# Binder design review: a DUF2247 family protein from Clostridium

Target sequence: MIEFKQFRKNKISINWTTIIIGWYGPGKFIRQLNEKDIINYAINLIVNDDNQQEEVLMLASCTEKDCCEIEELINKLANKEKVNKEIEERKWQVILLMNLLNNLNNSPTYGLIEITEFWEKFSYPENSPHVVQGLKNSISPFEYYSKENFVIIINMHKQWIKSQLEELNKI

Starting binder: LLEYLLEFARSRVEAGVAAGETDYAALKLRILLRVRDRIEDYRRRYGGISPEEAQDQLHQAAVATWDTWNRLTS

Computed backbone of the complex, before any changes:
């Protein structure tokens, strides 16, 4: 589960397409947002600007038991948006990857498998910084799972995050 | 534990190759996730494996997976 404060901390904008991706679960991840998260987001929108769409007002009036109505309302709101869904998914990739790296196992084989599992959940997108042992390369496990390569891969991911945050902050 | 993990890894590679698997990276990841889970389950239940031993066992399973794949597909 990802809290909206992580988006604010990194200056990543949220729209209803961002929210619906988190509701269903980005890539192969489980859902990241629950009913309470959606209701509180809608209430905060109204608190900050009382001129809101009808669906936002209806969301703010929902309870956590109204899962079907909440789902219907966020779909209506997201369907009105004309945004790039690949960019919205990338927001989740960046946030989830930051959390992974902050909690990453320090053992090279364990840590590299965790990073590889992360990117597998997005079906190894072409813009990924990750090098997977045996995928389009002949790197042996001895070389790949070394401490030296682990550090290199972590640094590649940190640089990728920095670059993505710069791009996402411009939009 | 180690000998069991290595036989598990080899067996899963053999089964995958026999079934016509061509995606080594996908097969390897599935195997290594299962090996990791078994190491961690053992550590939780019995507590007798250090982090360094766990790392070594998972690494050896990765080597066994690679060697077995190359032997069967060469």
């Amino acid at each position: 589960m990802i809290e909206f404060k992580q988006f604010r901390k990194n200056k990543i904008s949220i729209n209803w397409t961002t929210i619906i991706i988190g509701w269903y679960g980005p890539g192969k991840f489980i859902r990241q947002l629950n009913e309470k998260d959606i209701i509180n987001y809608a209430i905060n929108l109204i608190v900050n600007d009382d001129n809101q769409q009808e669906e936002v007002l209806m969301l703010a009036s929902c309870t956590e038991k109204d899962c079907c109505e909440i789902e219907e309302l966020i779909n209506k709101l997201a369907n009105k948006e004309k945004v790039n869904k690949e960019i919205e998914e990338r927001k989740w990739q960046v946030i989830l990857l930051m959390n992974l790296l902050n909690n990453l196992n320090n053992s090279p084989t364990y840590g590299l498998i965790e990073i590889t599992e992360f990117w597998e959940k997005f079906s190894y997108p072409e813009n990924s910084p990750h090098v997977v042992q045996g995928l389009k390369n002949s790197i042996s496990p001895f070389e790949y799972y070394s401490k030296e390569n682990f550090v290199i891969i972590i640094n590649m991911h940190k640089q990728w995050i920095k670059s993505q945050l710069e791009e996402l902050n411009k939009i | 534990l180690l000998e069991y993990l290595l036989e598990f890894a080899r067996s899963r590679v053999e089964a995958g190759v026999a079934a016509g698997e061509t995606d080594y990276a996908a097969l390897k990841l599935r195997i290594l996730l299962r090996v990791r889970d078994r190491i961690e389950d053992y550590r939780r239940r019995y507590g007798g494996i250090s982090p360094e031993e766990a790392q070594d066992q998972l690494h050896q399973a990765a080597v066994a997976t690679w060697d077995t794949w190359n032997r069967l597909t060469s």

Every structure and binding outcome described here was computed, and none was measured.

## The central faces of binder helices 2 and 3

Round 1 combined L29Q and A62Y. The binder's Leu29, on helix 2, had rested against the target's Thr116 and Glu120, and its Ala62, on helix 3, against target Tyr145. Predictions suggested far poorer binding than for the starting design, which remained the reference. The variant had no reliable bound arrangement. Lost nonpolar packing or crowding by the new ring could have been responsible.

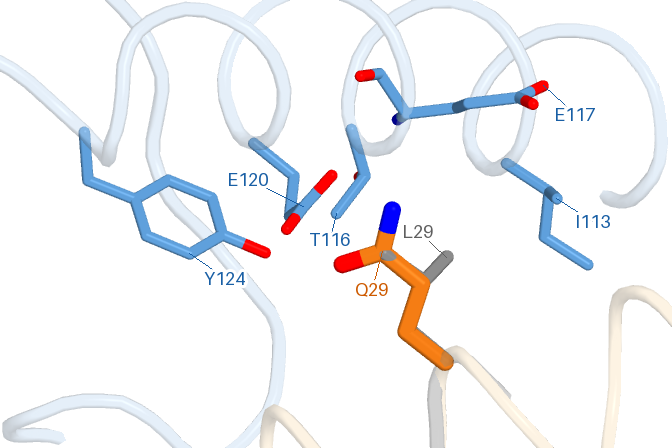
L29Q is overlaid on the earlier design's pose near target Thr116 and Glu120, with the old side chain gray, the new one orange and target residues blue. Only one of the repeated predictions is pictured each time, with dashes for its possible hydrogen bonds; the text follows the consensus of the predictions, so the two can differ.

Round 2 paired Q55Y with A62I, replacing the same alanine and a helix 3 glutamine that touched target Ser107 and hydrogen-bonded to Thr109's side chain and backbone. The pair was classed as sharply reducing predicted affinity. Ile62 reached target Thr109, Pro141 and Tyr145, but Tyr55 kept only Ser107, and two neighboring binder residues lost contacts. The extra packing apparently could not replace the hydrogen bonds.

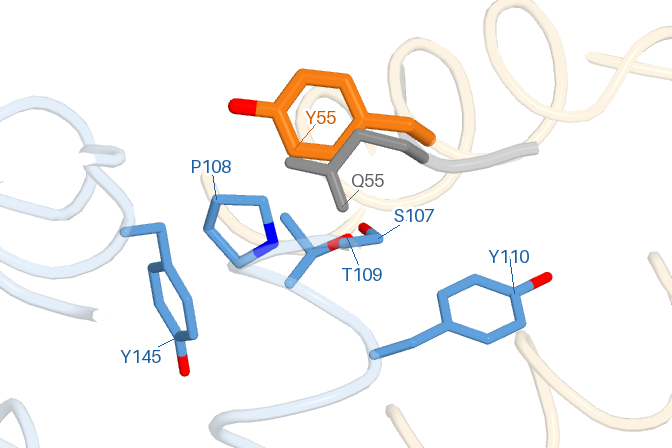
Q55Y is shown with target Ser107, Thr109 and Tyr110.

Round 3 made P51S and A54V on helix 3, where binder Pro51 grazed target Ser107 and Ala54 lay against Tyr110. Modelled engagement with the target faded severely, and no convincing complex emerged. Valine's branched side chain favors helices less than alanine does, but its effect could not be separated from the serine's.

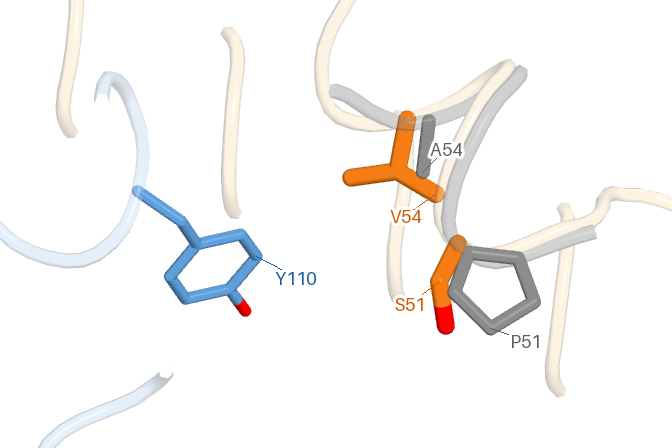
A54V and P51S are shown with target Tyr110.

Round 4 tried L32Q and A62L, at binder positions that contacted target Ile113 and Tyr145, respectively. The calculation suggested poorer binding. Both contacts survived, Gln32 added a hydrogen bond to target Glu117, and further contacts formed elsewhere, although binder Leu29 left Thr116. A polar amide may have been a poor partner for the greasy Ile113, or leucine too large at 62.

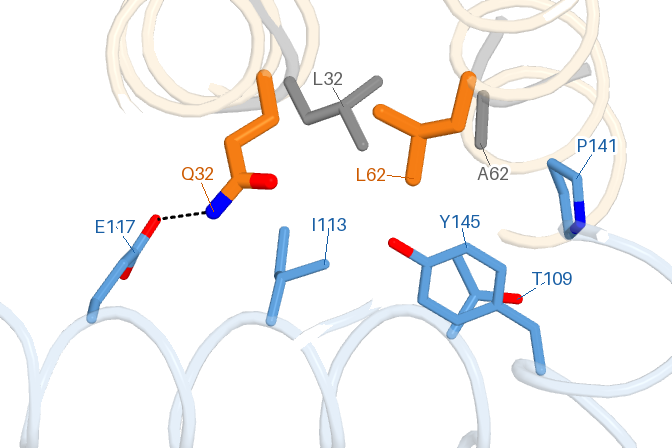
A62L and L32Q are shown with target Ile113, Glu117 and Tyr145.

Round 5 combined L33F and A62G. Binder Leu33 had lain along target Glu117, and Ala62 against Tyr145. The variant fell in the strongly affinity-reducing class by prediction, with no dependable docking. Glycine removes a packing methyl group and loosens helices, while phenylalanine may have fitted badly beside the glutamate.

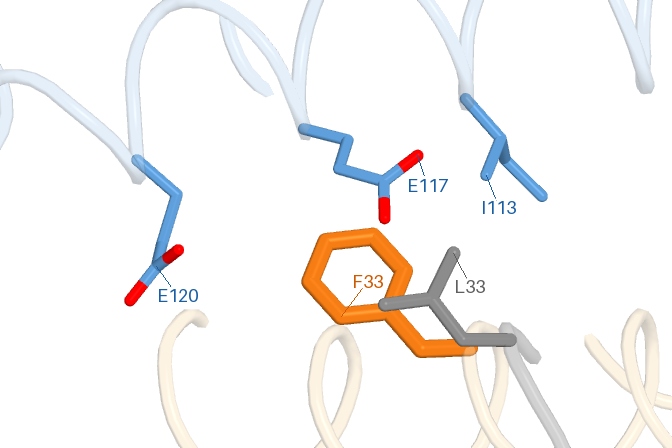
L33F is shown with target Ile113, Glu117 and Glu120.

## The Gln133 loop and the adjoining target helix

Round 6 tested Y24L alone. Binder Tyr24, on helix 2, had hydrogen-bonded to target Gln133 and covered both Gln133 and Gly134. Engagement was predicted to weaken. Leu24 made no lasting contact with the target, probably because it lacked both the reach of the ring and its hydroxyl.

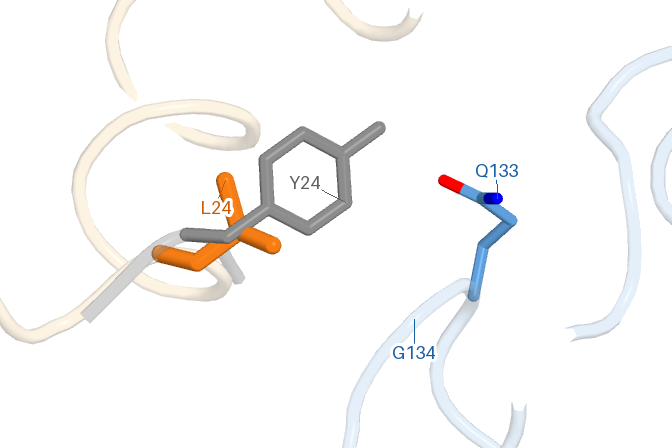
Y24L is shown with target Gln133 and Gly134.

Round 7 introduced L29R and L32M, replacing the binder leucines against target Thr116 and Glu120 and against Ile113. Modelling pointed to much poorer binding and gave no trustworthy placement. Arginine might seem a natural partner for Glu120, but this failure and the one involving glutamine were consistent with a need for nonpolar packing at 29. Neither isolated that position.

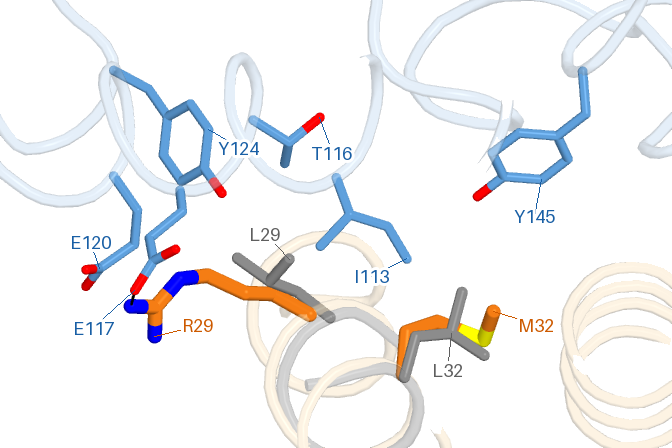
L29R and L32M are shown with target Ile113, Thr116 and Glu120.

## The Pro141 edge and the Gln133 loop

Round 8 made V63M, at a helix 3 valine that only brushed target Pro141. The edit was classed as enhancing predicted affinity and was carried forward as the new reference. Met63 also touched Pro141 only lightly, while binder Trp66 gained contact with target Ser138. Methionine suits helices better than valine and may have helped seat this end, though the contacts explained little.

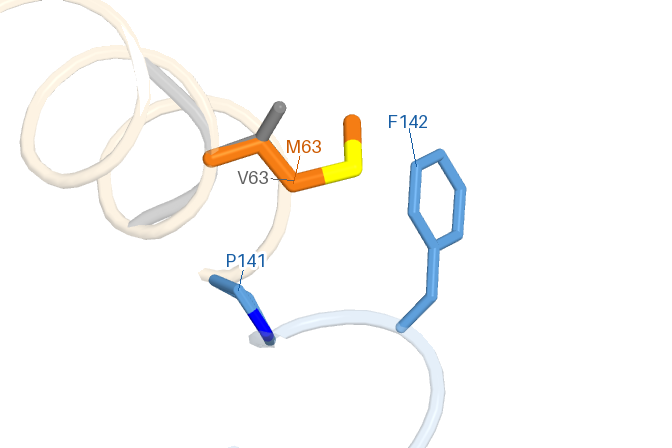
V63M is shown with target Pro141 and Phe142.

Round 9 tested Y24F, removing only the hydroxyl from the binder tyrosine that met target Gln133 and Gly134. The variant's computed engagement declined. Phe24 still lay on Gly134 but lost both the hydrogen bond and the packing with Gln133. Together with Y24L, this suggested that the hydroxyl held the ring against the loop.

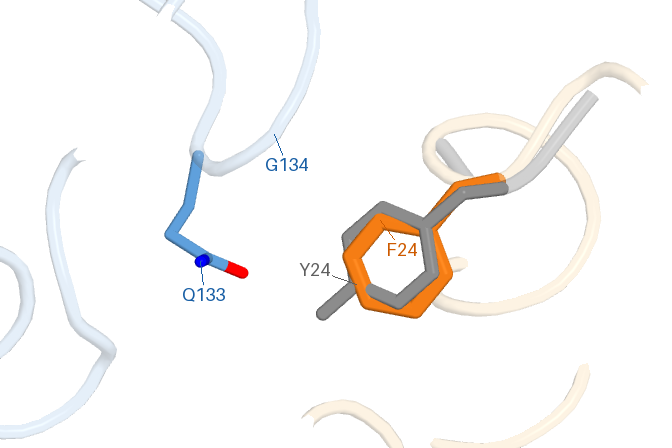
Y24F is shown with target Gln133 and Gly134.

## The target helix from Thr109 to Glu120

Round 10 made L33K, at the binder leucine lying against target Glu117. The prediction indicated far poorer binding, even though Lys33 kept that packing and added a salt bridge to Glu117. Binder Arg36 already paired with this glutamate, so a second positive charge may have offered little while costing hydrophobic burial and the energy of shedding water.

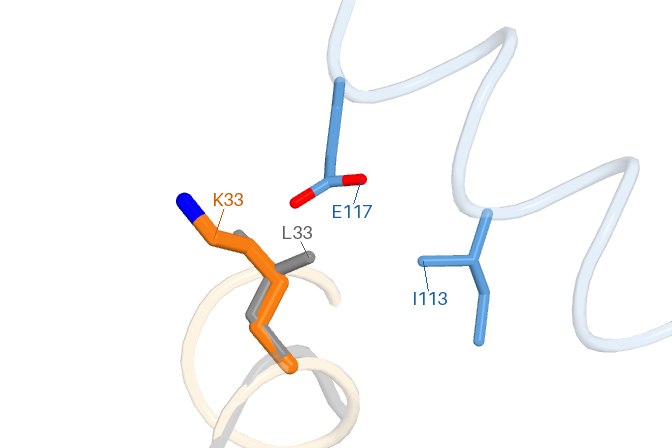
L33K is shown with target Ile113 and Glu117.

Round 11 combined K28Y and L58Q. Binder Lys28, on helix 2, had hydrogen-bonded to target Gln133, while Leu58, on helix 3, sat among Thr109, Tyr110 and Ile113. The predicted classification was a large loss of affinity, and the complex could not be placed with confidence. The pair removed a flexible hydrogen-bond donor and made a largely nonpolar contact polar, either of which could have been costly.

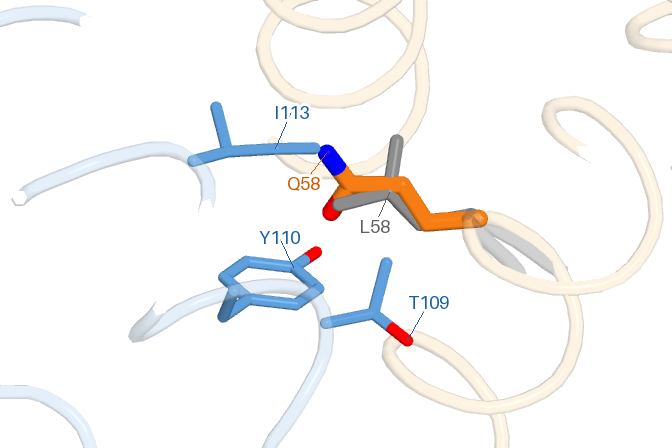
L58Q is overlaid on the earlier design's pose beside target Thr109, Tyr110 and Ile113.

Round 12 paired L29R with Q55V. Binder Leu29 had contacted target Thr116 and Glu120, and Gln55 had lain along Ser107, Pro108 and Thr109, hydrogen-bonding to the last. Predicted engagement fell steeply, leaving no credible bound structure. Valine's side chain cannot form hydrogen bonds, but Arg29 had also appeared in an earlier large loss, so the blame remained unassigned.

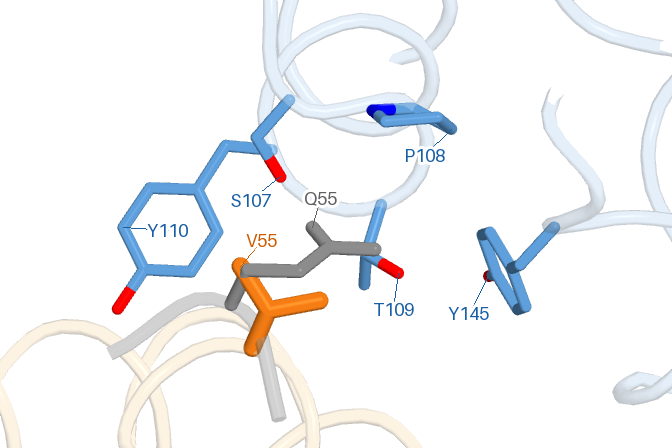
Q55V is shown with target Ser107, Pro108 and Thr109.

## The start of binder helix 3

Round 13 made P51D and Q57L. Binder Pro51 had only skimmed target Ser107, and Gln57 had no consistent target contact. The computation suggested better binding, and both edits joined V63M in the reference. Asp51 remained marginal and Leu57 made no lasting contact, so the interface offered no explanation. The benefit may have been internal, since aspartate suits a helix's first turn and leucine favors helical structure.

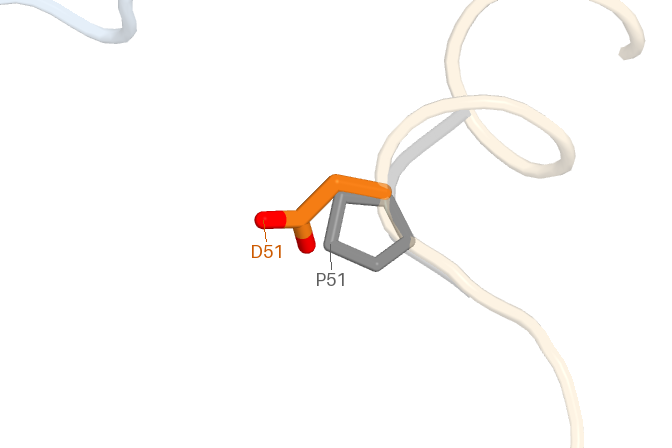
P51D is shown with no target residue close enough to be drawn.

## Binder helix 2 near Leu135

Round 14 combined A25F and L33F, enlarging the binder residues against target Leu135 and Glu117, respectively. The pair was classed as greatly lowering predicted affinity and yielded no well-defined complex. Two new rings on the same helix face may have prevented a close approach. Phe33 had now featured in two large losses, though never alone.

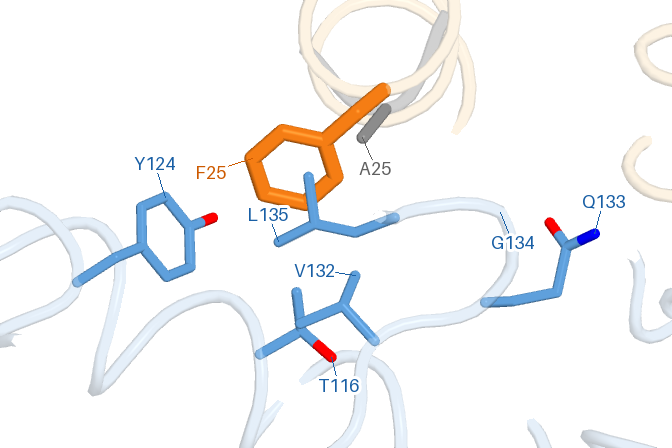
A25F is shown with target Tyr124, Gln133 and Leu135.

Round 15 tried A25V and L32F, where binder Ala25 met target Leu135 and Leu32 met Ile113. Engagement was expected to weaken. Val25 added contact with target Tyr124 and Phe32 retained Ile113, but binder Leu29, lying between them, lost Thr116. The added bulk may have nudged helix 2 out of its preferred fit.

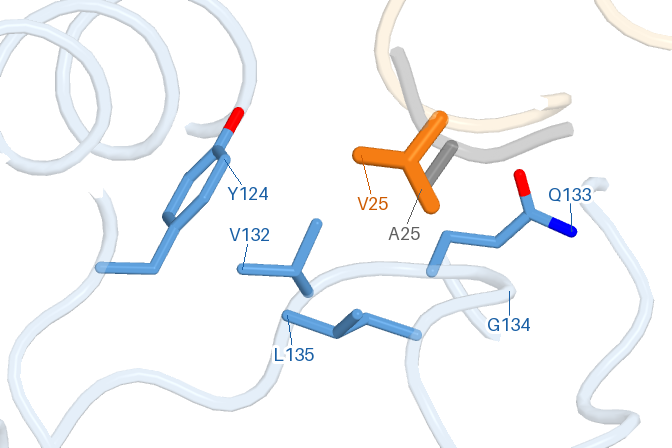
A25V is shown with target Tyr124 and Leu135.

## Binder helix 3 along Thr109 and Tyr145

Round 16 made A62T and M63S. Binder Ala62 contacted target Tyr145, and in the current reference Met63 rested on Pro141 and Phe142. Modelling suggested poorer binding. Thr62 kept Tyr145, but Ser63 scarcely reached Pro141, and binder Trp66 lost Ser140. Two polar residues with weaker helix preferences probably served this nonpolar patch less well.

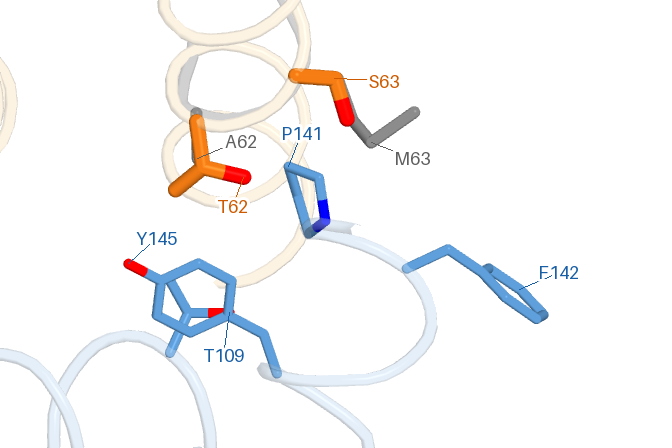
A62T and M63S are shown with target Pro141, Phe142 and Tyr145.

Round 17 combined Q55N and H59Y. Binder Gln55 had touched target Ser107 and hydrogen-bonded to Thr109, while His59 contacted Phe142 and Tyr145. The pair was classed as raising predicted affinity, and both edits entered the reference. Asn55 hydrogen-bonded to the backbone of Thr109 and Tyr110, and Tyr59 spanned Thr109, Pro141, Phe142 and Tyr145, although binder Leu58 lost Ile113. The shorter amide plausibly suited the exposed backbone at the start of the target helix, and the larger ring the aromatic patch. Neither was tested alone.

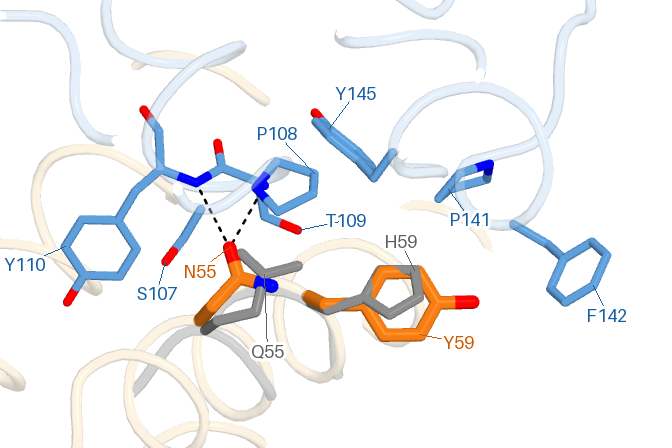
Q55N and H59Y are shown with target Thr109, Tyr110, Pro141, Phe142 and Tyr145.

## The Gln133 and Tyr110 flanks

Round 18 tried K28N and A54R. Binder Lys28 had hydrogen-bonded to the backbone of target Gln133, and Ala54 had touched Tyr110. Predicted engagement held about steady, and the reference was kept. Asn28 still hydrogen-bonded to Gln133, Arg54 lay against Tyr110, and binder Leu58 regained Ile113. Each replacement seemed to preserve its predecessor's role, though opposing effects could have cancelled.

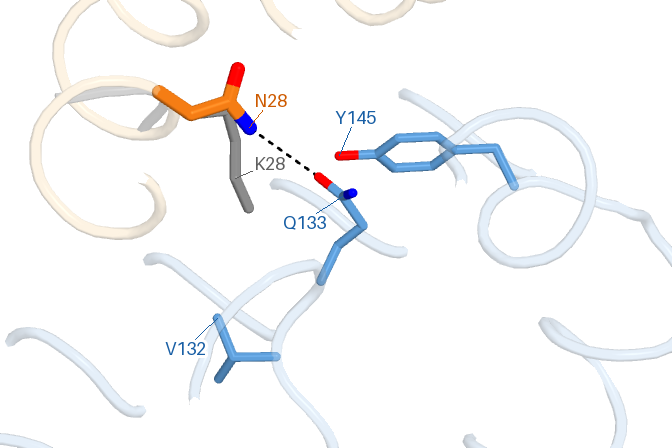
K28N is shown with target Val132, Gln133 and Tyr145.

## The resulting design

The best design carried P51D, Q55N, Q57L, H59Y and V63M, all on helix 3. It was predicted to bind far better than the start, with a confidently modelled interface.

Final binder: LLEYLLEFARSRVEAGVAAGETDYAALKLRILLRVRDRIEDYRRRYGGISDEEANDLLYQAAMATWDTWNRLTS

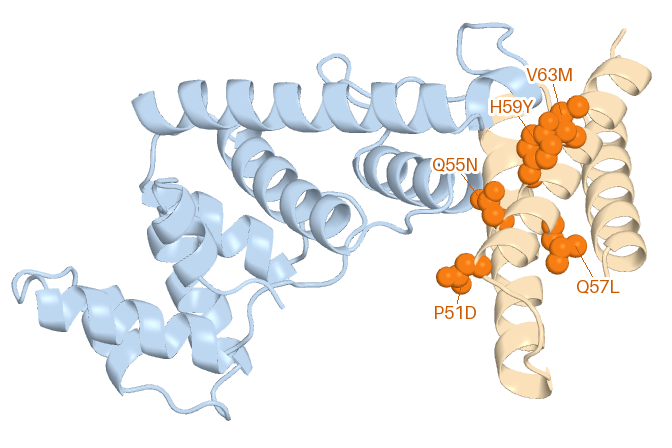
The final complex is shown with the target pale blue, the binder pale orange and the side chains that differ from the start as orange spheres.

## What the target wants from a binder

On binder helix 2, the predictions favored Tyr24, hydroxyl included, and a hydrogen-bonding residue at 28, both facing target Gln133. They also favored a small Ala25 against Leu135 and leucines at 29, 32 and 33 along Ile113, Thr116, Glu117 and Glu120. Binder Arg36 paired with target Glu117 and Glu40 with Tyr110, but neither was varied.

On helix 3, they favored an amide at 55 for the backbone around target Thr109, with nonpolar Leu58 nearby. Tyr59, Ala62, Met63 and the unvaried Trp66 covered the target surface from Ser138 to Tyr145. Asp51 and Leu57 helped as a pair despite contributing almost no contact.

The predictions argued against lysine at 33 and, less directly, against other polar or bulkier replacements along the helix 2 face, or any departure from alanine at 62. Those latter cautions rested on paired edits. Extra contacts, even a salt bridge, did not by themselves mean better predicted binding.